The target is a bacterial DUF2958 domain-containing protein, possibly just one domain of it.

Target sequence: MKLITKEIQKILPPLYAQEDISTAKKMVYAKFFTPWSNWTWYVMEYDPKEKLCFGYVKGFENELGYFSLEELENLKGPHGLTIERDLYFKPCKWSEVV

Starting nanobody, numbered sequentially along the chain: QVQLQESGGGLVQAGGSLRLSCAASGITISDSILAWYRQTPGKQRERIAIIYRSGEINYVDSVKGRFTISRDDAKNTMYLQMNSLIPEDTAVYYCNLLGFEGIRVPEFWGRGTQVTVSS

Folding the sequences together gives this model.
Amino acid sequence: MKLITKEIQKILPPLYAQEDISTAKKMVYAKFFTPWSNWTWYVMEYDPKEKLCFGYVKGFENELGYFSLEELENLKGPHGLTIERDLYFKPCKWSEVV
Amino acid sequence: QVQLQESGGGLVQAGGSLRLSCAASGITISDSILAWYRQTPGKQRERIAIIYRSGEINYVDSVKGRFTISRDDAKNTMYLQMNSLIPEDTAVYYCNLLGFEGIRVPEFWGRGTQVTVSS
Repeated sequence: MKLITKEIQKILPPLYAQEDISTAKKMVYAKFFTPWSNWTWYVMEYDPKEKLCFGYVKGFENELGYFSLEELENLKGPHGLTIERDLYFKPCKWSEVV
Repeated sequence: QVQLQESGGGLVQAGGSLRLSCAASGITISDSILAWYRQTPGKQRERIAIIYRSGEINYVDSVKGRFTISRDDAKNTMYLQMNSLIPEDTAVYYCNLLGFEGIRVPEFWGRGTQVTVSS
């Protein structure tokens, strides 16, 4: 499924736009998850040129980091499942998610 | 273990030139986003030059025409050629690498090298 739609891209700030904002106050604009496991990606910033996201990753380690949108969109899970976008997620501060 | 080591900094008179090097080990630079940052005391780091994985290069306006970022994949080394230096270029210069490991894209920083431009 398409993880960053045109609508989401319009509101996503570029990389480093929230550099001066503390982690708790950084805005999160999208949530991606594996339907077959507990991995979750919260998107805070995006570079469309590299298809590169910055945000919070929950999985083996829970931390801020960069991740590749292209690799997320291309990942095939068991039974043809793919990474999904949480359709009910609304932009909010990171502190309101955790 | 990935390491980035800058070299080539120092004291130079205004109008002079320096070439900074960033040698990488533990990762190849060929599939990475490469950048130079600089920082003056009391200010945030500023990204001044970047090479994207496509090979596209961008500079901030304050260094365009004076600084040139380049890479040598065979030596696993990135460079910053700095010409027509001015006192405002005085800063610690850091190399930065975003290494693509599939979904994860870890970020690595060098320790920095001081550049001081005297008037």

Every structure here, and every gain, loss or tie, is a computed estimate rather than a measurement.

Round 1 tries E56->A/R104->N on the nanobody, and computed binding goes down. In CDR2, E56 lies against target K49 and forms a salt bridge with it, whereas alanine has neither the reach nor the charge to do so. CDR3 position 104 only grazes target Y66 with either side chain, so the lost bridge is the likelier cause. The starting design remains the incumbent, the best so far.

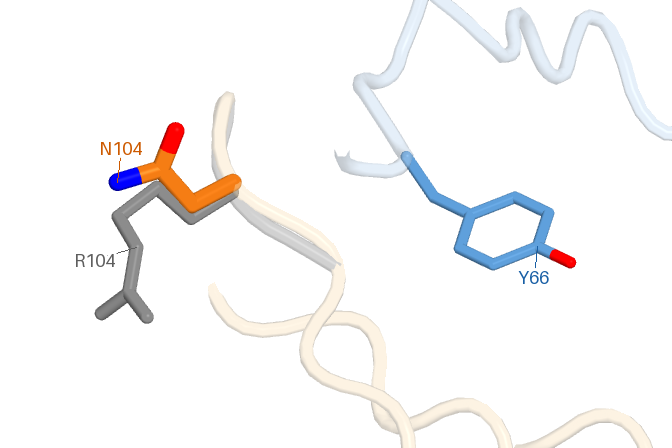
R104->N near target Y66, with the old side chain gray, the new one orange and the target blue. Dashes in these pictures mark polar contacts in a single prediction; the discussion ignores those that don't recur across predictions.

Round 2, Y52->L/F100->N, is predicted to weaken binding greatly. The incumbent rests Y52 of CDR2 on target K49 and E50, and F100 of CDR3 on target L52. The variant cannot be placed reliably on the target, so its contacts are unknown. Removing both rings plausibly costs too much contact surface, and the pair is dropped.

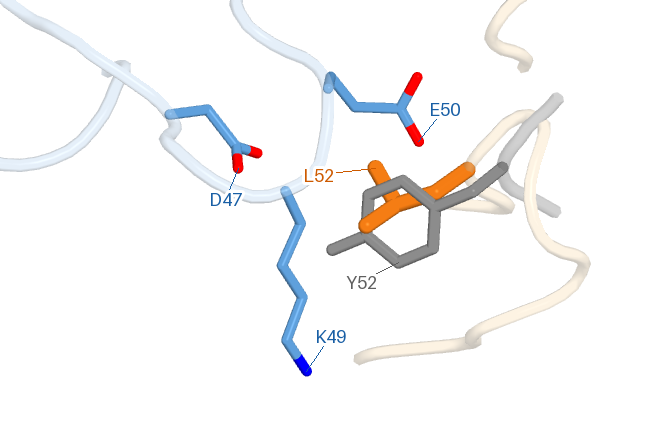
Y52->L beside target D47, K49 and E50.

In round 3, I33->L/F100->W is expected to enhance affinity. CDR1 position 33 leans on target E50 both before and after. Tryptophan at 100 keeps the contact with target L52, extends to E50 and gains a hydrogen bond to S68. Its larger ring system, which also carries a hydrogen-bond donor, probably explains the gain, although neither substitution is tested alone. Both are carried forward.

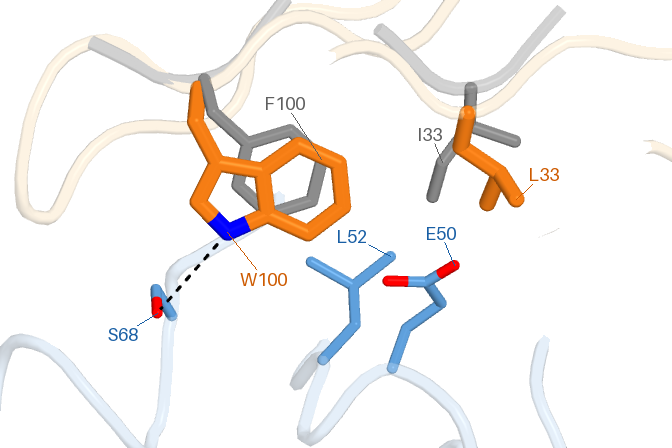
F100->W and I33->L with target E50, L52 and S68.

With R53->H/I103->T in round 4, computed binding falls sharply, and no trustworthy complex emerges. The incumbent's R53, in CDR2, holds target E50 through a salt bridge and hydrogen bonds involving the backbone. Its I103, in CDR3, nestles against target W41, E71 and L72 while pairing backbone to backbone with S68. Histidine is shorter than arginine and mostly neutral, and threonine brings a hydroxyl to a largely nonpolar site. Either could be responsible, and neither is kept.

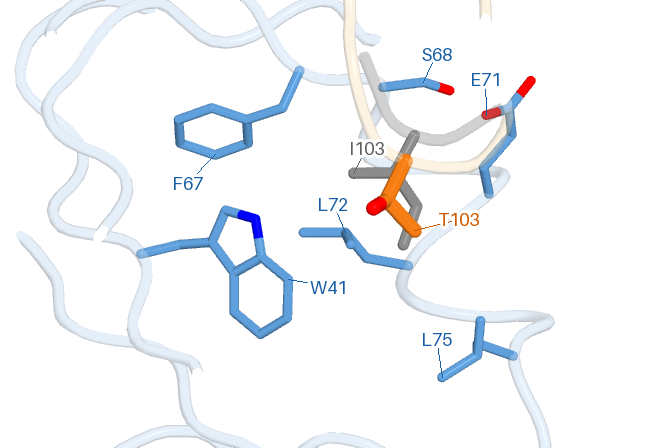
I103->T among target W41, F67, S68, E71, L72 and L75.

Round 5 combines Y52->H/N58->K/L98->E and is far inferior by the score. Its docking is too uncertain to interpret, but the incumbent suggests some liabilities. N58 in CDR2 sits at the edge of target K49, where a lysine would meet a like charge. L98 in CDR3 lies on target Y66, a ring that should suit a hydrocarbon better than a carboxylate. Histidine also offers target K49 and E50 a smaller ring than tyrosine does. The incumbent stands.

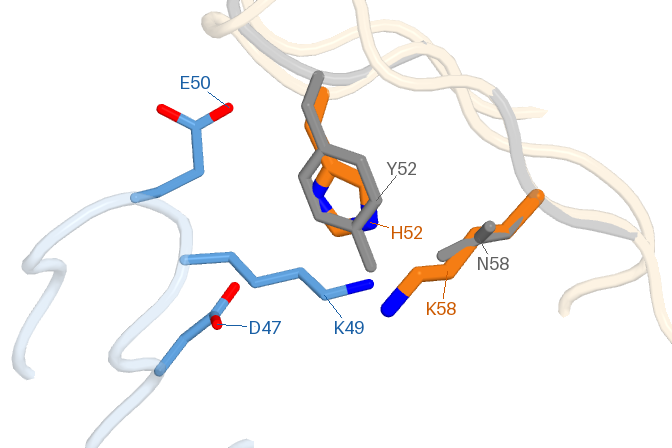
Y52->H and N58->K, overlaid on the earlier design's pose, with target D47, K49 and E50.

L98->Y/G102->N, in round 6, is predicted to be very harmful. Tyrosine at 98 retains target Y66, reaches L52 and hydrogen-bonds to Y16, while CDR3 position 102 still only brushes target S68 and E71. These contacts do not account for the loss. One possibility is that the loop needs glycine at 102, since it allows backbone angles that other residues adopt less easily. The variant is discarded.

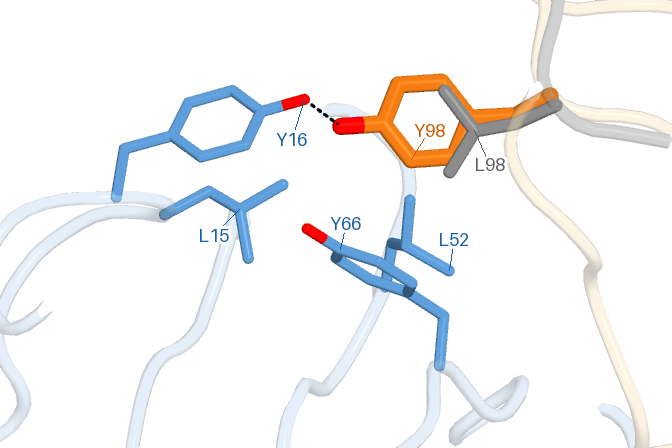
L98->Y with target L15, Y16, L52 and Y66.

Round 7 introduces Y52->R/N58->E, and computed binding goes up. Like the tyrosine, arginine at 52 lies along target K49 and E50, but it adds salt bridges to D47 and E50, at the price of bringing a positive charge near K49. Glutamate at 58 turns a marginal contact with that lysine into a salt bridge. Matching this mixed patch with opposite charges appears to outweigh both the repulsion and the loss of the hydrogen bond from W100 to target S68. This becomes the incumbent.

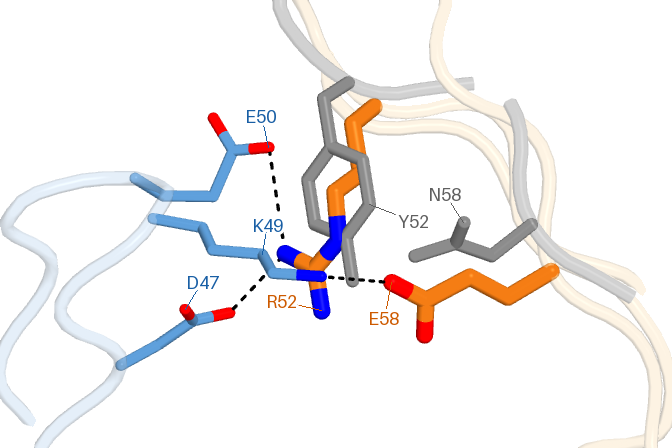
Y52->R and N58->E facing target D47, K49 and E50.

Round 8, R52->L/R53->S/N96->P, is expected to reduce affinity severely and yields no credible binding arrangement. It strips both positive charges from beside target D47 and E50, including the arginine that bridges to them. N96, at the base of CDR3, hardly meets target Y16, but proline there could distort the backbone. The causes cannot be separated, and all three are rejected.

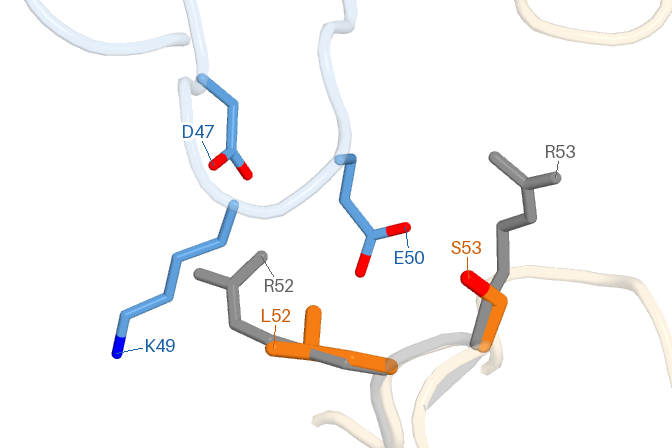
R52->L and R53->S on the earlier design's pose, with target D47, K49 and E50.

In round 9, L98->I/E107->T proves much inferior by the score. Isoleucine at 98 touches target L52 instead of Y66, and I103 loses target W41. Threonine at CDR3 position 107 stays against Y66, as glutamate did. Both new side chains branch close to the backbone, which may shift how the loop sits, so even a leucine isomer cannot be assumed equivalent. The incumbent is unchanged.

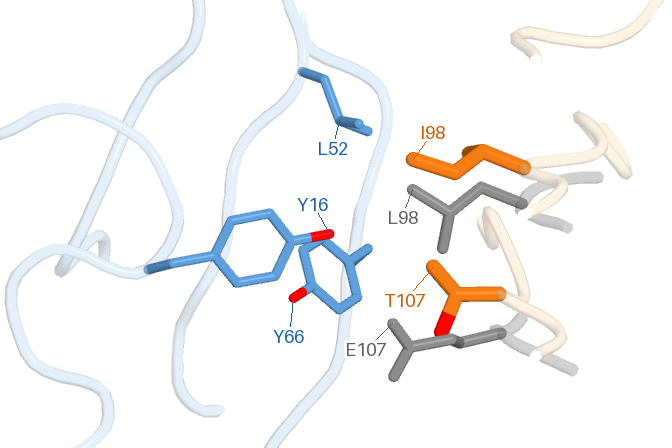
L98->I and E107->T near target Y16, L52 and Y66.

For E56->Q/V105->Y in round 10, binding is predicted to weaken drastically, with no dependable model of the complex. Glutamine cannot keep the salt bridge from E56 to target K49. V105, in CDR3, fits among target L52, Y66, F67 and S68, and its backbone hydrogen-bonds to that of Y66, much as neighboring strands pair. A tyrosine may be too bulky to allow so close an approach. Both are left behind.

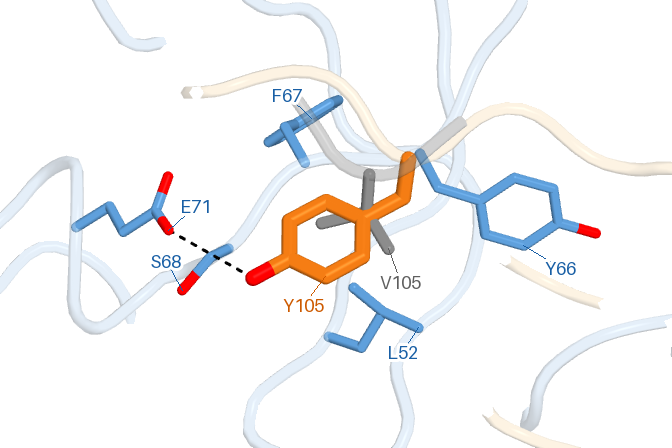
V105->Y amid target L52, Y66, F67, S68 and E71.

Round 11 tests R52->G/E58->R/G102->T, which is predicted to be harmful. Glycine at 52 gives up the bridges to target D47 and E50, and arginine at 58 makes no lasting contact where glutamate paired with K49. Position 102 remains peripheral. Elsewhere, framework R47 gains a salt bridge to target E19, while framework Y37 loses its hydrogen bond to target Y16 and E107 leaves target Y66. The broken CDR2 charge pairs offer the simplest explanation, and the incumbent holds.

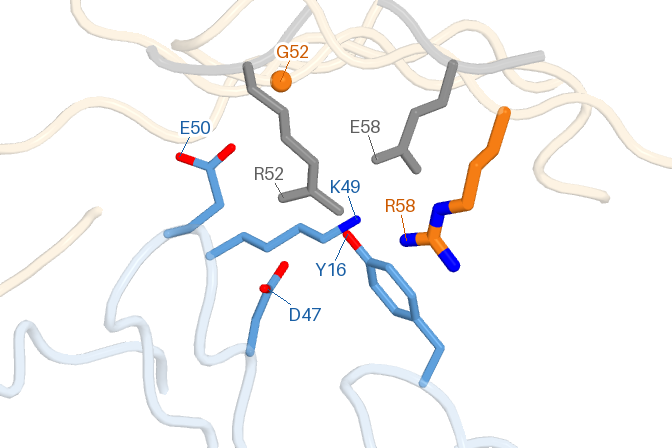
R52->G and E58->R with target Y16, D47, K49 and E50.

Computed binding drops steeply with E56->D/G102->V in round 12. Aspartate keeps the charge but, one carbon shorter, no longer holds target K49. Valine at 102 just skims target E71, L72 and L75, and its neighbors rearrange. W100 trades target E50 for S68, while I103 picks up target W39 but loses E71 and its backbone bond to S68. Both the shorter reach and the disturbed loop may contribute, and the pair is set aside.

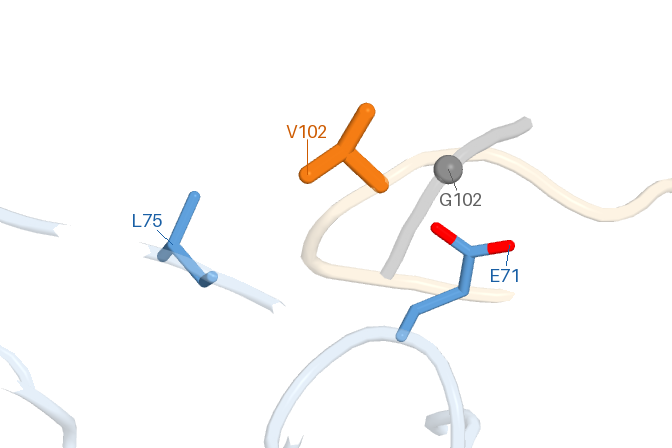
G102->V beside target E71 and L75.

Round 13, R52->Y/I103->V, is predicted to be harmless, leaving binding about the same. Tyrosine at 52 still covers target K49 and E50, without the salt bridges but also without the repulsion. Valine at 103 misses target W41 yet preserves E71, L72 and the backbone bond to S68. New contacts may compensate: E56 settles against target K49, W100 regains its bond to target S68, and R104 bridges to target E63. The incumbent stays, but arginine at 52 appears replaceable in this setting.

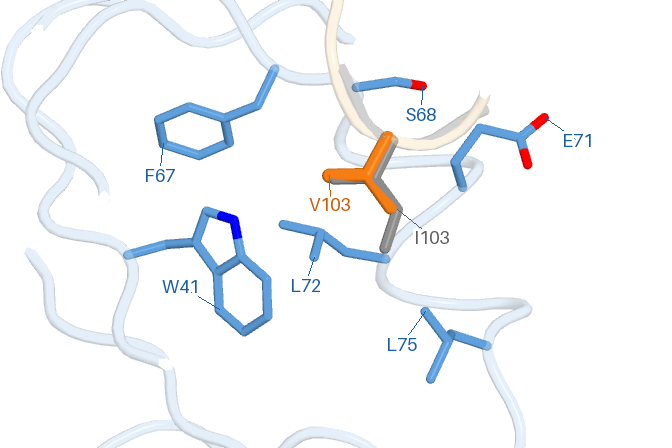
I103->V among target W41, F67, S68, E71, L72 and L75.

L33->A/R52->W/G102->I, in round 14, is expected to reduce affinity greatly, and its position on the target is unresolved. Alanine shortens a side chain that touched target E50, tryptophan replaces the arginine's charge pairs with bulk, and isoleucine could constrain CDR3. None is adopted. Every variant replacing G102 has scored lower, though always with other substitutions present.

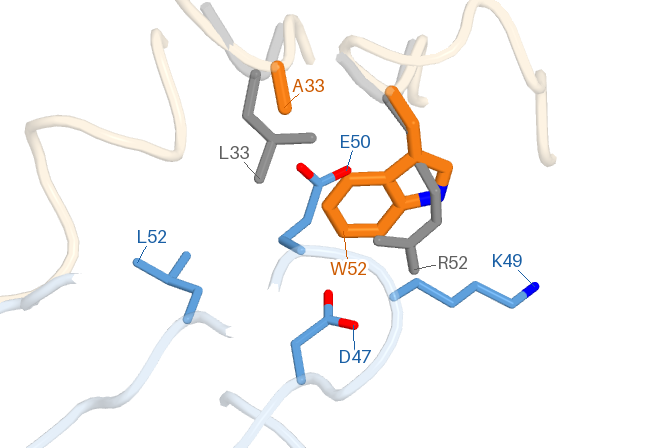
R52->W and L33->A, superimposed on the earlier design's pose, with target D47, K49, E50 and L52.

Round 15 makes R53->Y/E107->V, and predicted binding is far weaker, without a convincing complex. In the incumbent, R53 makes a backbone hydrogen bond to target E50, and E107 rests on target Y66. Tyrosine could in principle keep such a bond, so the arginine's charge or shape may matter too, though valine could share the blame. The incumbent is retained.

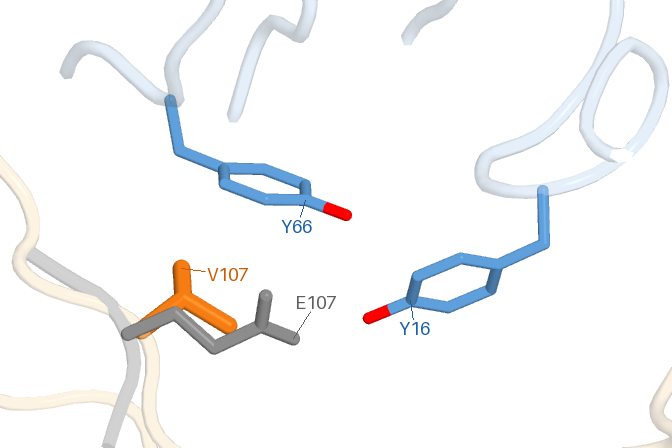
E107->V near target Y16 and Y66.

In round 16, I57->A/E58->Y/G99->A is predicted to be helpful. Tyrosine at 58 hydrogen-bonds to target K49 in place of the salt bridge, so this position seems not to need a charge. Positions 57 in CDR2 and 99 in CDR3 have no sustained target contact before or after, and any effect of theirs is presumably indirect. R47 gains a bridge to target E19 and I50 of CDR2 meets target Y16, while Y37 loses Y16 and E107 loses Y66. A similar shift accompanied the loss in round 11, so it does not by itself explain the gain. All three are kept.

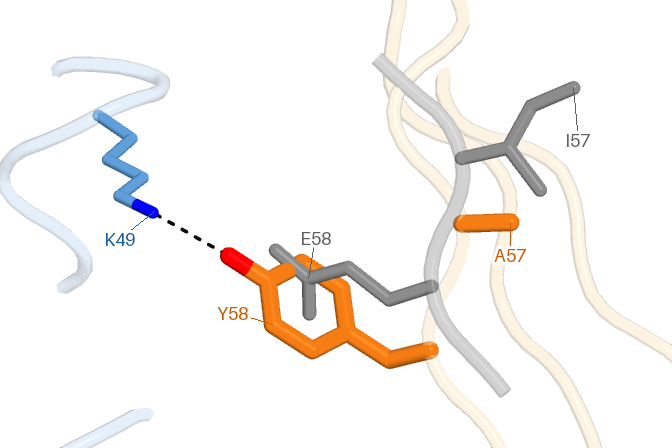
E58->Y and I57->A with target K49.

This design, carrying I33->L/Y52->R/I57->A/N58->Y/G99->A/F100->W, is the best overall. It is far superior to the start by the score, and its interface is modelled with confidence.

Final sequence: QVQLQESGGGLVQAGGSLRLSCAASGITISDSLLAWYRQTPGKQRERIAIIRRSGEAYYVDSVKGRFTISRDDAKNTMYLQMNSLIPEDTAVYYCNLLAWEGIRVPEFWGRGTQVTVSS

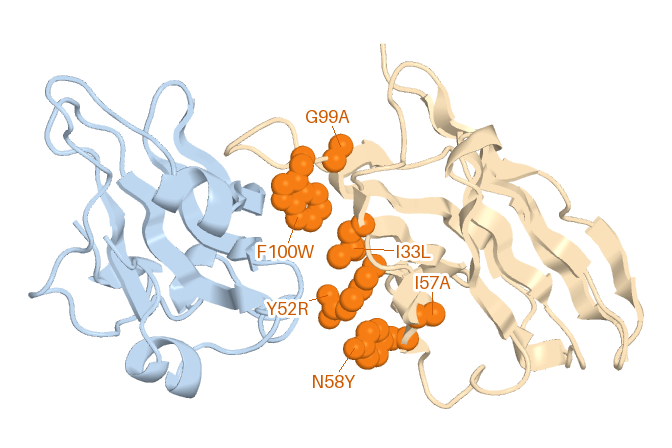
The whole final complex, with the target pale blue, the nanobody pale orange and side chains that differ from the start as orange spheres.

The predictions favor a binder whose CDR2 complements the target's D47, K49 and E50. That means arginine at 53, arginine or tyrosine at 52, a full-length glutamate at 56, and tyrosine or glutamate at 58 to engage K49. In CDR3, they favor leucine at 98 on target Y66, tryptophan at 100 over target E50 and L52, isoleucine or valine at 103 by target E71 and L72, and a compact valine at 105. The backbones of 103 and 105 should stay paired with target S68 and Y66. Binder R47 and I50 add contacts around target Y16 and E19.

The predictions disfavor a positive charge at binder position 58, shortening or neutralizing E56, a polar side chain at 103, bulk at 105, and replacing R53, L98, G102 or E107. Because every round changes several residues together, each of these preferences is an inference.